User: The target is a peptidase S24/S26A/S26B/S26C domain-containing protein from Verrucomicrobiota, possibly just one domain.

Target: MDSTHSHPLLPILDQIPHQPGRTFLHQVESDQWKELGVRKQDRLLIEFRPLKEGDLALILHHGQAILTRYHHLPQTTFTPPSPLQPIRKDDAVLQGVVTCLVRTM

Starting antibody Fv: VH: EVQLVQSGAEVKKPGASVKVSCKASGYTFTNHKIYWVRQAPGQGLEWIGEINTFQRIANFNEKFKSRATLTVDTSTSTAYLELSSLRSEDTAVYYCARLGYESYWGQGTLVTVSS VL: DIQMTQSPSSLSASVGDRVTITCKASQNIYDWLAWFQQKPGKAPKGLIRSASSLESGVPSRFSGSGSGTDFTLTISSLQPEDFATYYCQQDAINVETFGQGTKVEIK

Computed backbone of the complex, before any changes:
Amino acid sequence: MDSTHSHPLLPILDQIPHQPGRTFLHQVESDQWKELGVRKQDRLLIEFRPLKEGDLALILHHGQAILTRYHHLPQTTFTPPSPLQPIRKDDAVLQGVVTCLVRTM
Amino acid sequence: EVQLVQSGAEVKKPGASVKVSCKASGYTFTNHKIYWVRQAPGQGLEWIGEINTFQRIANFNEKFKSRATLTVDTSTSTAYLELSSLRSEDTAVYYCARLGYESYWGQGTLVTVSS
Amino acid sequence: DIQMTQSPSSLSASVGDRVTITCKASQNIYDWLAWFQQKPGKAPKGLIRSASSLESGVPSRFSGSGSGTDFTLTISSLQPEDFATYYCQQDAINVETFGQGTKVEIK
């Protein structure tokens, strides 16, 4: 899940504020999260920080990493892209919050 | 078969600390949170806190926040509860649990605090 | 903090009776309520989640209903093995909260 290896974008990351050891990069492998504004080949900076309403949250659900929109109200849920159903907090393990998206052109 | 197996009973004096272990098997440890709950003799269930096993970040019932520490060792699939500054009212059975679609509970660990 | 209040605190019933236990939340918790059974000397066992969904392996004589603040656990035909204490638990709010328990005694 977490990358422990050198990453091609690491020099660029030195120019972006982040907290080493409390962040990691996630490679987007498909367009399944397009509805959330995330495309294949995007790199997402994932940070271990408290959730806020409307955050993009990367979670583990049934062994799968899923990018979701966090909602506290009316119920605490993680809303994945259609057609997947909202996921309750007890059925998810938060990996972190997307704080930066790096897209190479 | 999911199992949560806890360490054995402990007898402690007031002011000491205790560390209870919970070894998980039968599933991928980092895919599920671990919850800690205690039950004093003749009393109901009381939530202590929970730990995100991927981030290794815990959330606590405010009552325990200053005295409780939750940790995990992902290489052994083991969660730990440490409770410090023990008092006689901390005498209880301490449980670990995995909750969600299906619930699984450890067998419990009796911690007795007496002078 | 959210308060979870169970009623009754205890009851006695005969084998075959219909038993109803209620749980009231001090705030709206939608349908995010679970029920647990605990027999003397044993760890709790999950029965129901999301107010009405039975966990795997739970006998069909157990059912749950309700939403918002008022919830009910029903045992349609009480069996000798149903002697236990039952707890409700809310997971809609950040702090997990249990009801105080309902002890079911078989006459």

Where does the antibody sit?

Reply: Every structure and binding outcome here is computed, not measured. Numbering is sequential along each chain; binder residues carry HC (heavy chain) or LC (light chain), and unprefixed residues are the target's.

The HC meets a largely hydrophobic patch around F24, F48 and L94, the LC lies against P74, Q75 and T77, and both grip the charged loop R88, K89, D90, D91.

User: What happens with HC Y35G and LC Y30W?

Reply: Predicted binding is much weaker. HC Y35 hydrogen-bonds to D90, which glycine's missing side chain cannot do, and LC Y30 rests against P74 and Q75. The variant has no reliable pose, so its contacts are unknown.

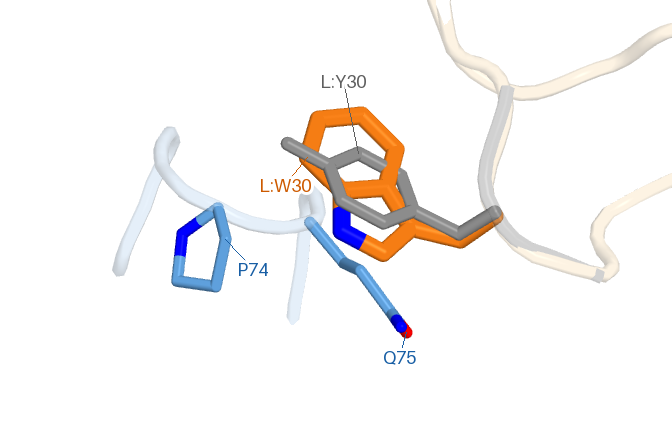
LC Y30W overlaid on the earlier pose near P74 and Q75, with the old side chain gray, the new orange and target residues blue. These views use one predicted model apiece and draw its polar contacts as dashes; the text goes by what most predictions agree on, which may be fewer bonds.

User: And HC I57L, LC Y30L and LC S50T?

Reply: This variant is inferior by the score. The swaps alter HC I57's marginal contact with R22 and F48, LC Y30's packing and LC S50's hydrogen bond to R88. Its placement is too uncertain to say which matters.

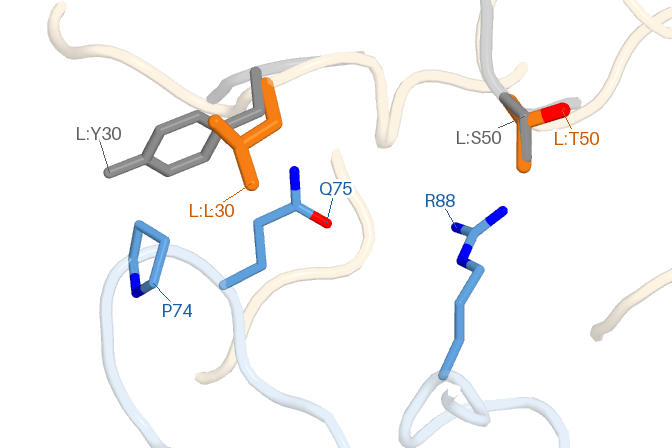
LC Y30L and S50T overlaid on the earlier pose beside P74, Q75 and R88.

User: What about HC L99K and Y101E in CDR-H3?

Reply: Predicted binding is stronger, and this becomes the baseline. HC L99 only grazes D90, whereas lysine lies against it and forms a salt bridge. At HC 101, glutamate trades packing on H62 for a hydrogen bond, keeping the backbone bond to D91. These polar pairings apparently outweigh the new like charges near K89 and D91.

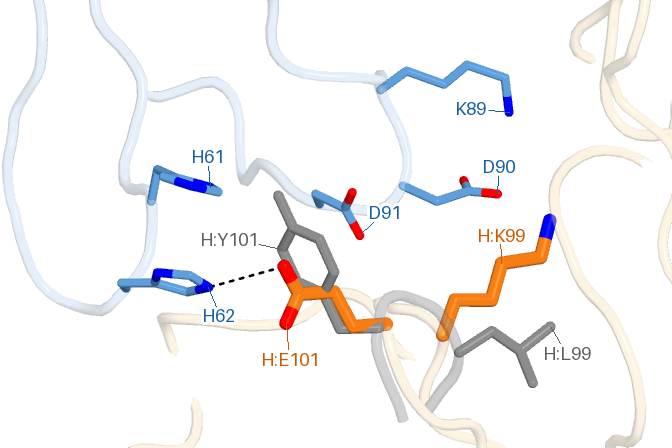
HC Y101E and L99K with H62, K89, D90 and D91.

User: How do HC N31D, LC W32F and LC D91Q fare?

Reply: Together they are expected to enhance affinity, so all join the baseline. HC D31 turns a faint contact into a hydrogen bond with G63's backbone. LC F32 gives up tryptophan's hydrogen bond to Q75 but packs against Q75 and R88. LC Q91 keeps the backbone bond to K89 while removing a negative charge near D90, plausibly easing repulsion. HC G100 also gains a backbone bond to D90.

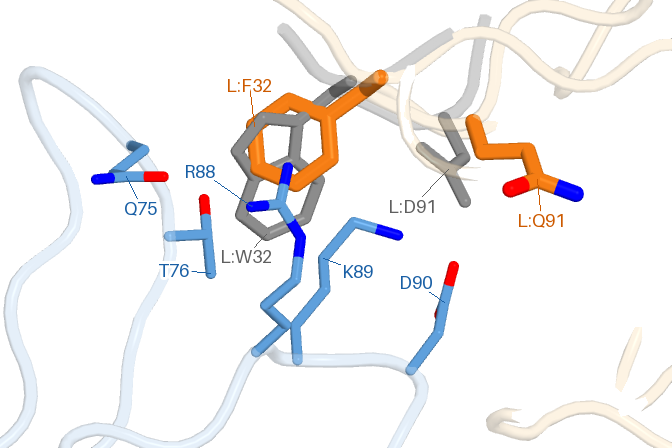
LC W32F and D91Q among Q75, R88, K89 and D90.

User: And HC G100Y with LC D31N?

Reply: The pair is far inferior by the score. The tyrosine reaches H61, H62 and D91, but glycine's backbone bond to D90 goes. Neutralizing LC D31 removes its salt bridge to R88, and HC K33 loses its own to D90. The added packing seems poor compensation for a loosened hold on the charged loop.

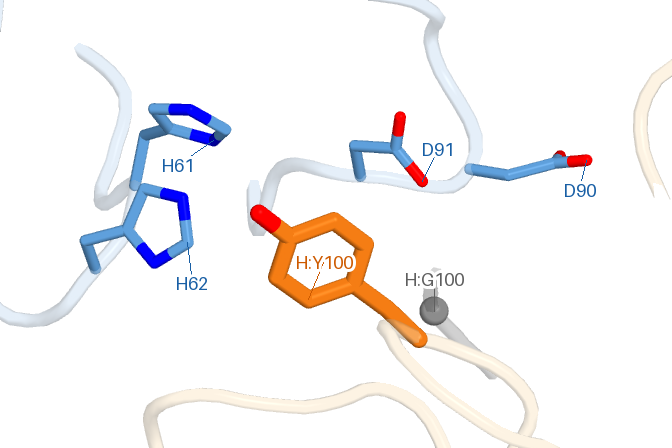
HC G100Y beside H61, H62, D90 and D91.

User: What do HC F54G and LC Y30L do?

Reply: They are expected to reduce affinity sharply, and no dependable pose emerges. Glycine removes the ring that covers F24, F48, L60 and Q95, while leucine replaces a tyrosine now hydrogen-bonded to P74's backbone. Either loss could contribute.

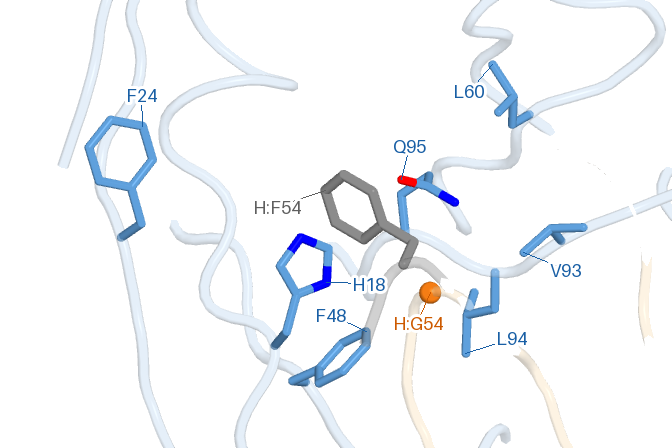
HC F54G near F24, F48, L60 and Q95.

User: What about HC N52L and LC D31K?

Reply: Predicted binding is far weaker, again without a trustworthy pose. Leucine cannot reproduce HC N52's side-chain hydrogen bond to L94's backbone, and lysine at LC 31 would confront R88 with a like charge in place of a salt bridge.

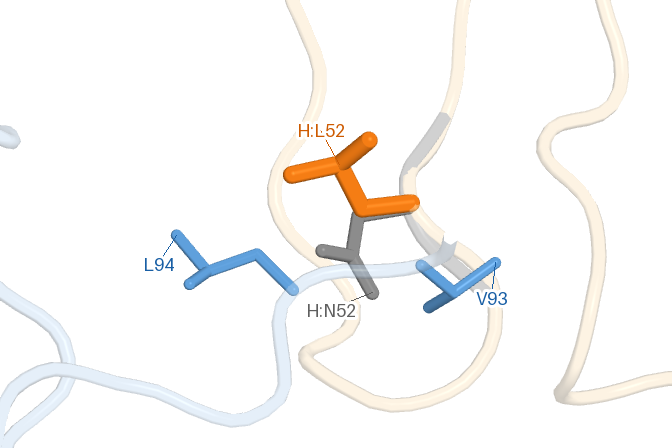
HC N52L overlaid on the earlier pose by V93 and L94.

User: And LC Y30V with S50Q?

Reply: By the score, this is greatly inferior. Valine drops the tyrosine's ring and hydroxyl beside P74, and glutamine lengthens a residue that only brushes R88 in this baseline. With the pose unresolved, the cause stays open.

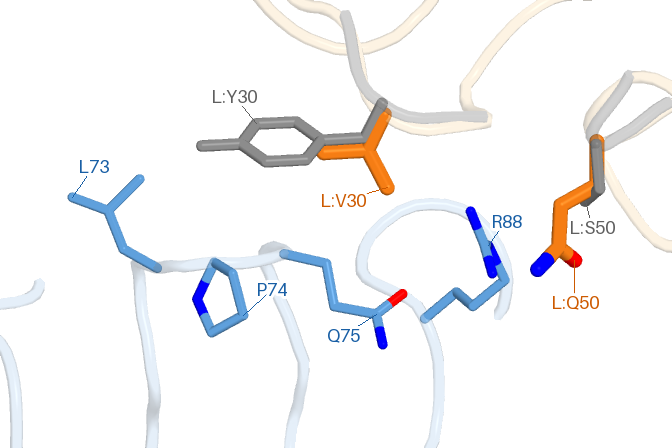
LC Y30V and S50Q overlaid on the earlier pose near P74, Q75 and R88.

User: How about HC F54Q and LC F32Q?

Reply: A large reduction in affinity is expected. Flexible polar chains replace the rings that sit on the F24 and F48 patch and against Q75 and R88. Lost packing is a reasonable guess, though the variant cannot be placed with confidence.

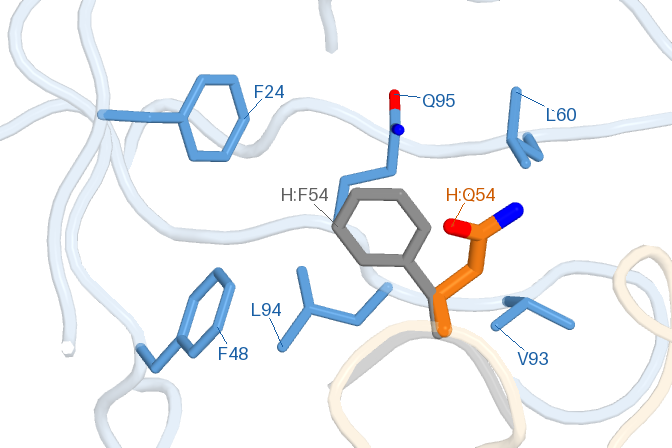
HC F54Q near F24, F48, L60 and Q95.

User: And LC Y30K with F32Y?

Reply: Predicted binding is much weaker. Lysine keeps the hydrogen bond to P74's backbone but not the packing. The new tyrosine bonds to T76's backbone and stays against R88, yet leaves Q75. Hydrogen bonds alone may not suffice on this loop.

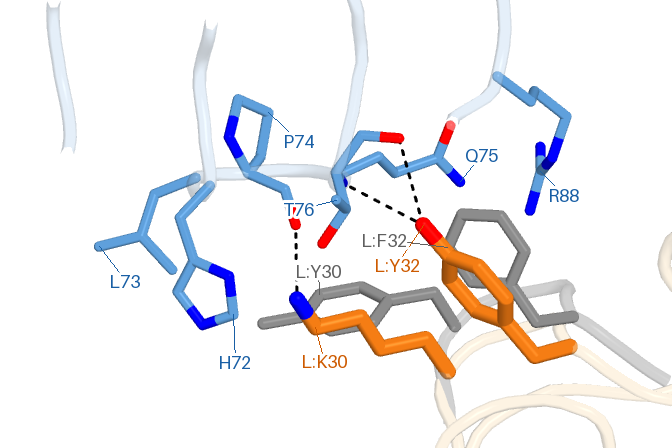
LC F32Y and Y30K with P74, Q75, T76 and R88.

User: What about LC Y30A and N94D?

Reply: This pair is superior by the score and becomes the baseline. LC D94, in CDR-L3, forms a salt bridge with K89 where asparagine has no stable contact. Alanine gives up P74 and nestles against Q75, which LC N28 and LC A92 now also reach, while LC F32 gains T77. HC D31 loses its bond to G63. A small side chain may let the loops fit closer, but the salt bridge could equally explain the gain.

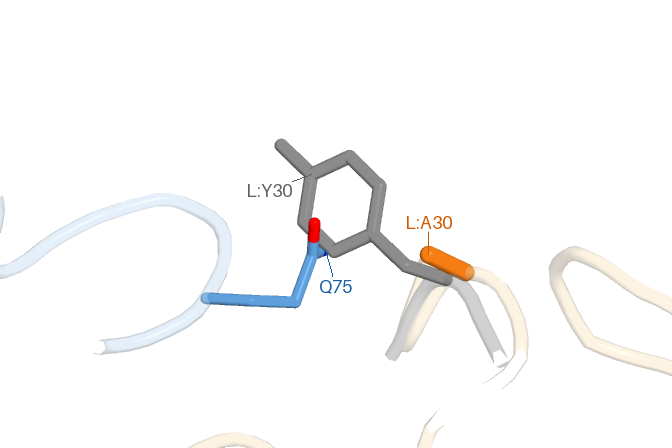
LC Y30A beside Q75, with the old binder overlaid on the new pose.

User: And HC H32V, LC R49H and LC S50Q?

Reply: They are expected to reduce affinity greatly. HC 32 hardly meets V93 either way. Histidine at framework position LC 49 loses the salt bridge to D91, and glutamine leans on R88 without serine's hydrogen bond. HC K33's bridge to D90 and HC E101's bond to H62 also vanish, suggesting wider disruption.

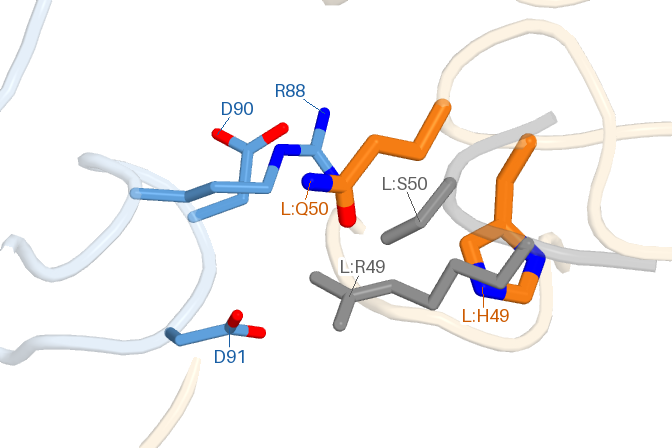
LC R49H and S50Q near R88, D90 and D91.

User: What comes of HC D31I and LC I29Q?

Reply: Predicted binding is far weaker. Isoleucine loses aspartate's packing on L60, and LC 29 remains marginal at Q75. Farther off, the salt bridges from HC K33 to D90 and LC D94 to K89 disappear; the local contacts don't explain why.

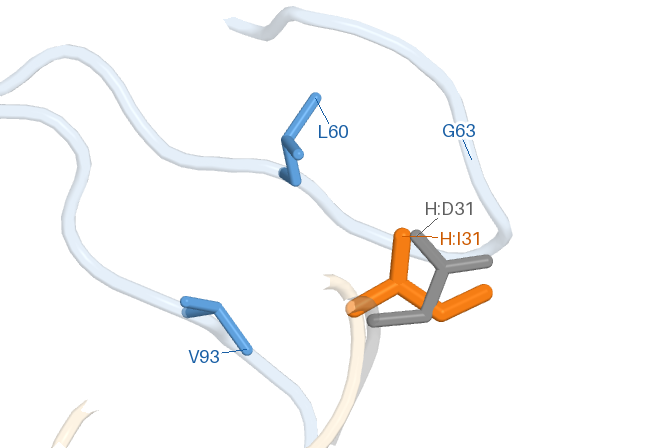
HC D31I near L60, G63 and V93.

User: And HC E50D, HC E101I and LC R49T?

Reply: The variant is inferior by the score. Shortening HC E50 withdraws a like charge from D90, but isoleucine forfeits the H62 hydrogen bond and threonine the D91 salt bridge. HC K99 also releases D90, and HC Y35's renewed contact there apparently falls short of compensating.

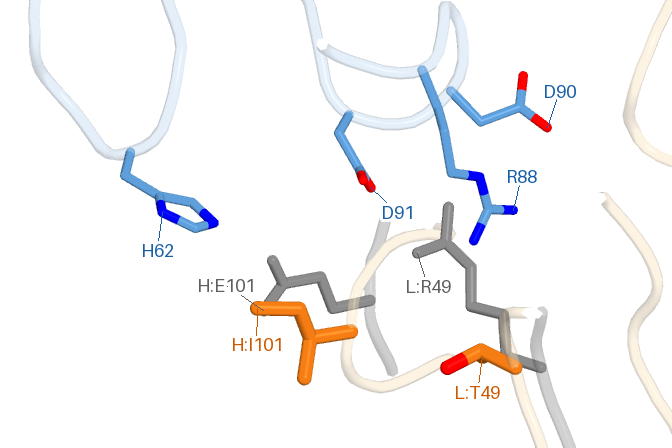
HC E101I and LC R49T with H62, R88, D90 and D91.

User: What about HC D31N, LC R49V and LC D94E?

Reply: These are expected to reduce affinity. Asparagine slips off L60, and valine cannot pair with D91. Glutamate keeps the charge at LC 94 yet scarcely reaches K89, so geometry probably matters as well.

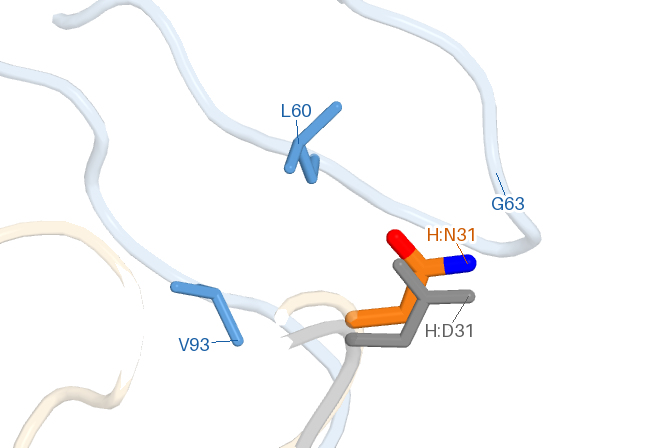
HC D31N near L60, G63 and V93.

User: Which design is best overall, and what does this target want?

Reply: The best carries HC N31D, L99K and Y101E with LC Y30A, W32F, D91Q and N94D. Its modelled interface is confident, and predicted binding is much stronger than at the start.

Final design: VH: EVQLVQSGAEVKKPGASVKVSCKASGYTFTDHKIYWVRQAPGQGLEWIGEINTFQRIANFNEKFKSRATLTVDTSTSTAYLELSSLRSEDTAVYYCARKGEESYWGQGTLVTVSS VL: DIQMTQSPSSLSASVGDRVTITCKASQNIADFLAWFQQKPGKAPKGLIRSASSLESGVPSRFSGSGSGTDFTLTISSLQPEDFATYYCQQQAIDVETFGQGTKVEIK

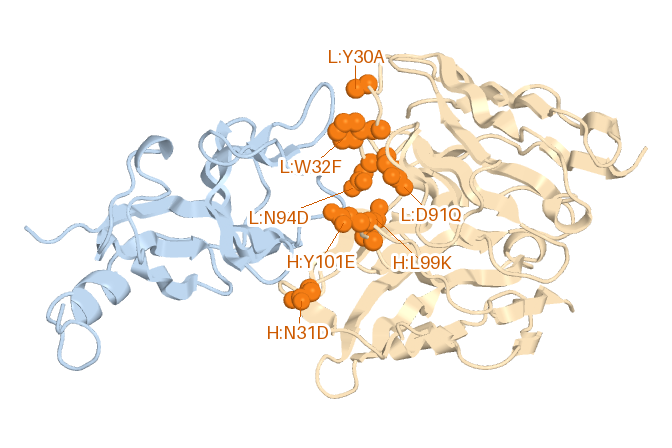
The final complex, with the target pale blue, the binder pale orange and changed side chains as orange spheres.

Since swaps come in groups, individual roles are inferred. The predictions favor matching the charged loop: lysines at HC 33 and 99 for D90, arginine at LC 49 for D91, aspartate at LC 94 and glutamate at LC 96 for K89, serine at LC 50 for R88, and neutral glutamine at LC 91.

Around it, they favor phenylalanine at HC 54 on the hydrophobic patch, HC N52 and HC Q55 bonding to the adjoining strand, HC D31 against L60, HC E101 for H62, and LC A30 and LC F32 against Q75. They argue against stripping those rings, enlarging HC G100, or removing salt bridges to the charged loop, even for extra packing.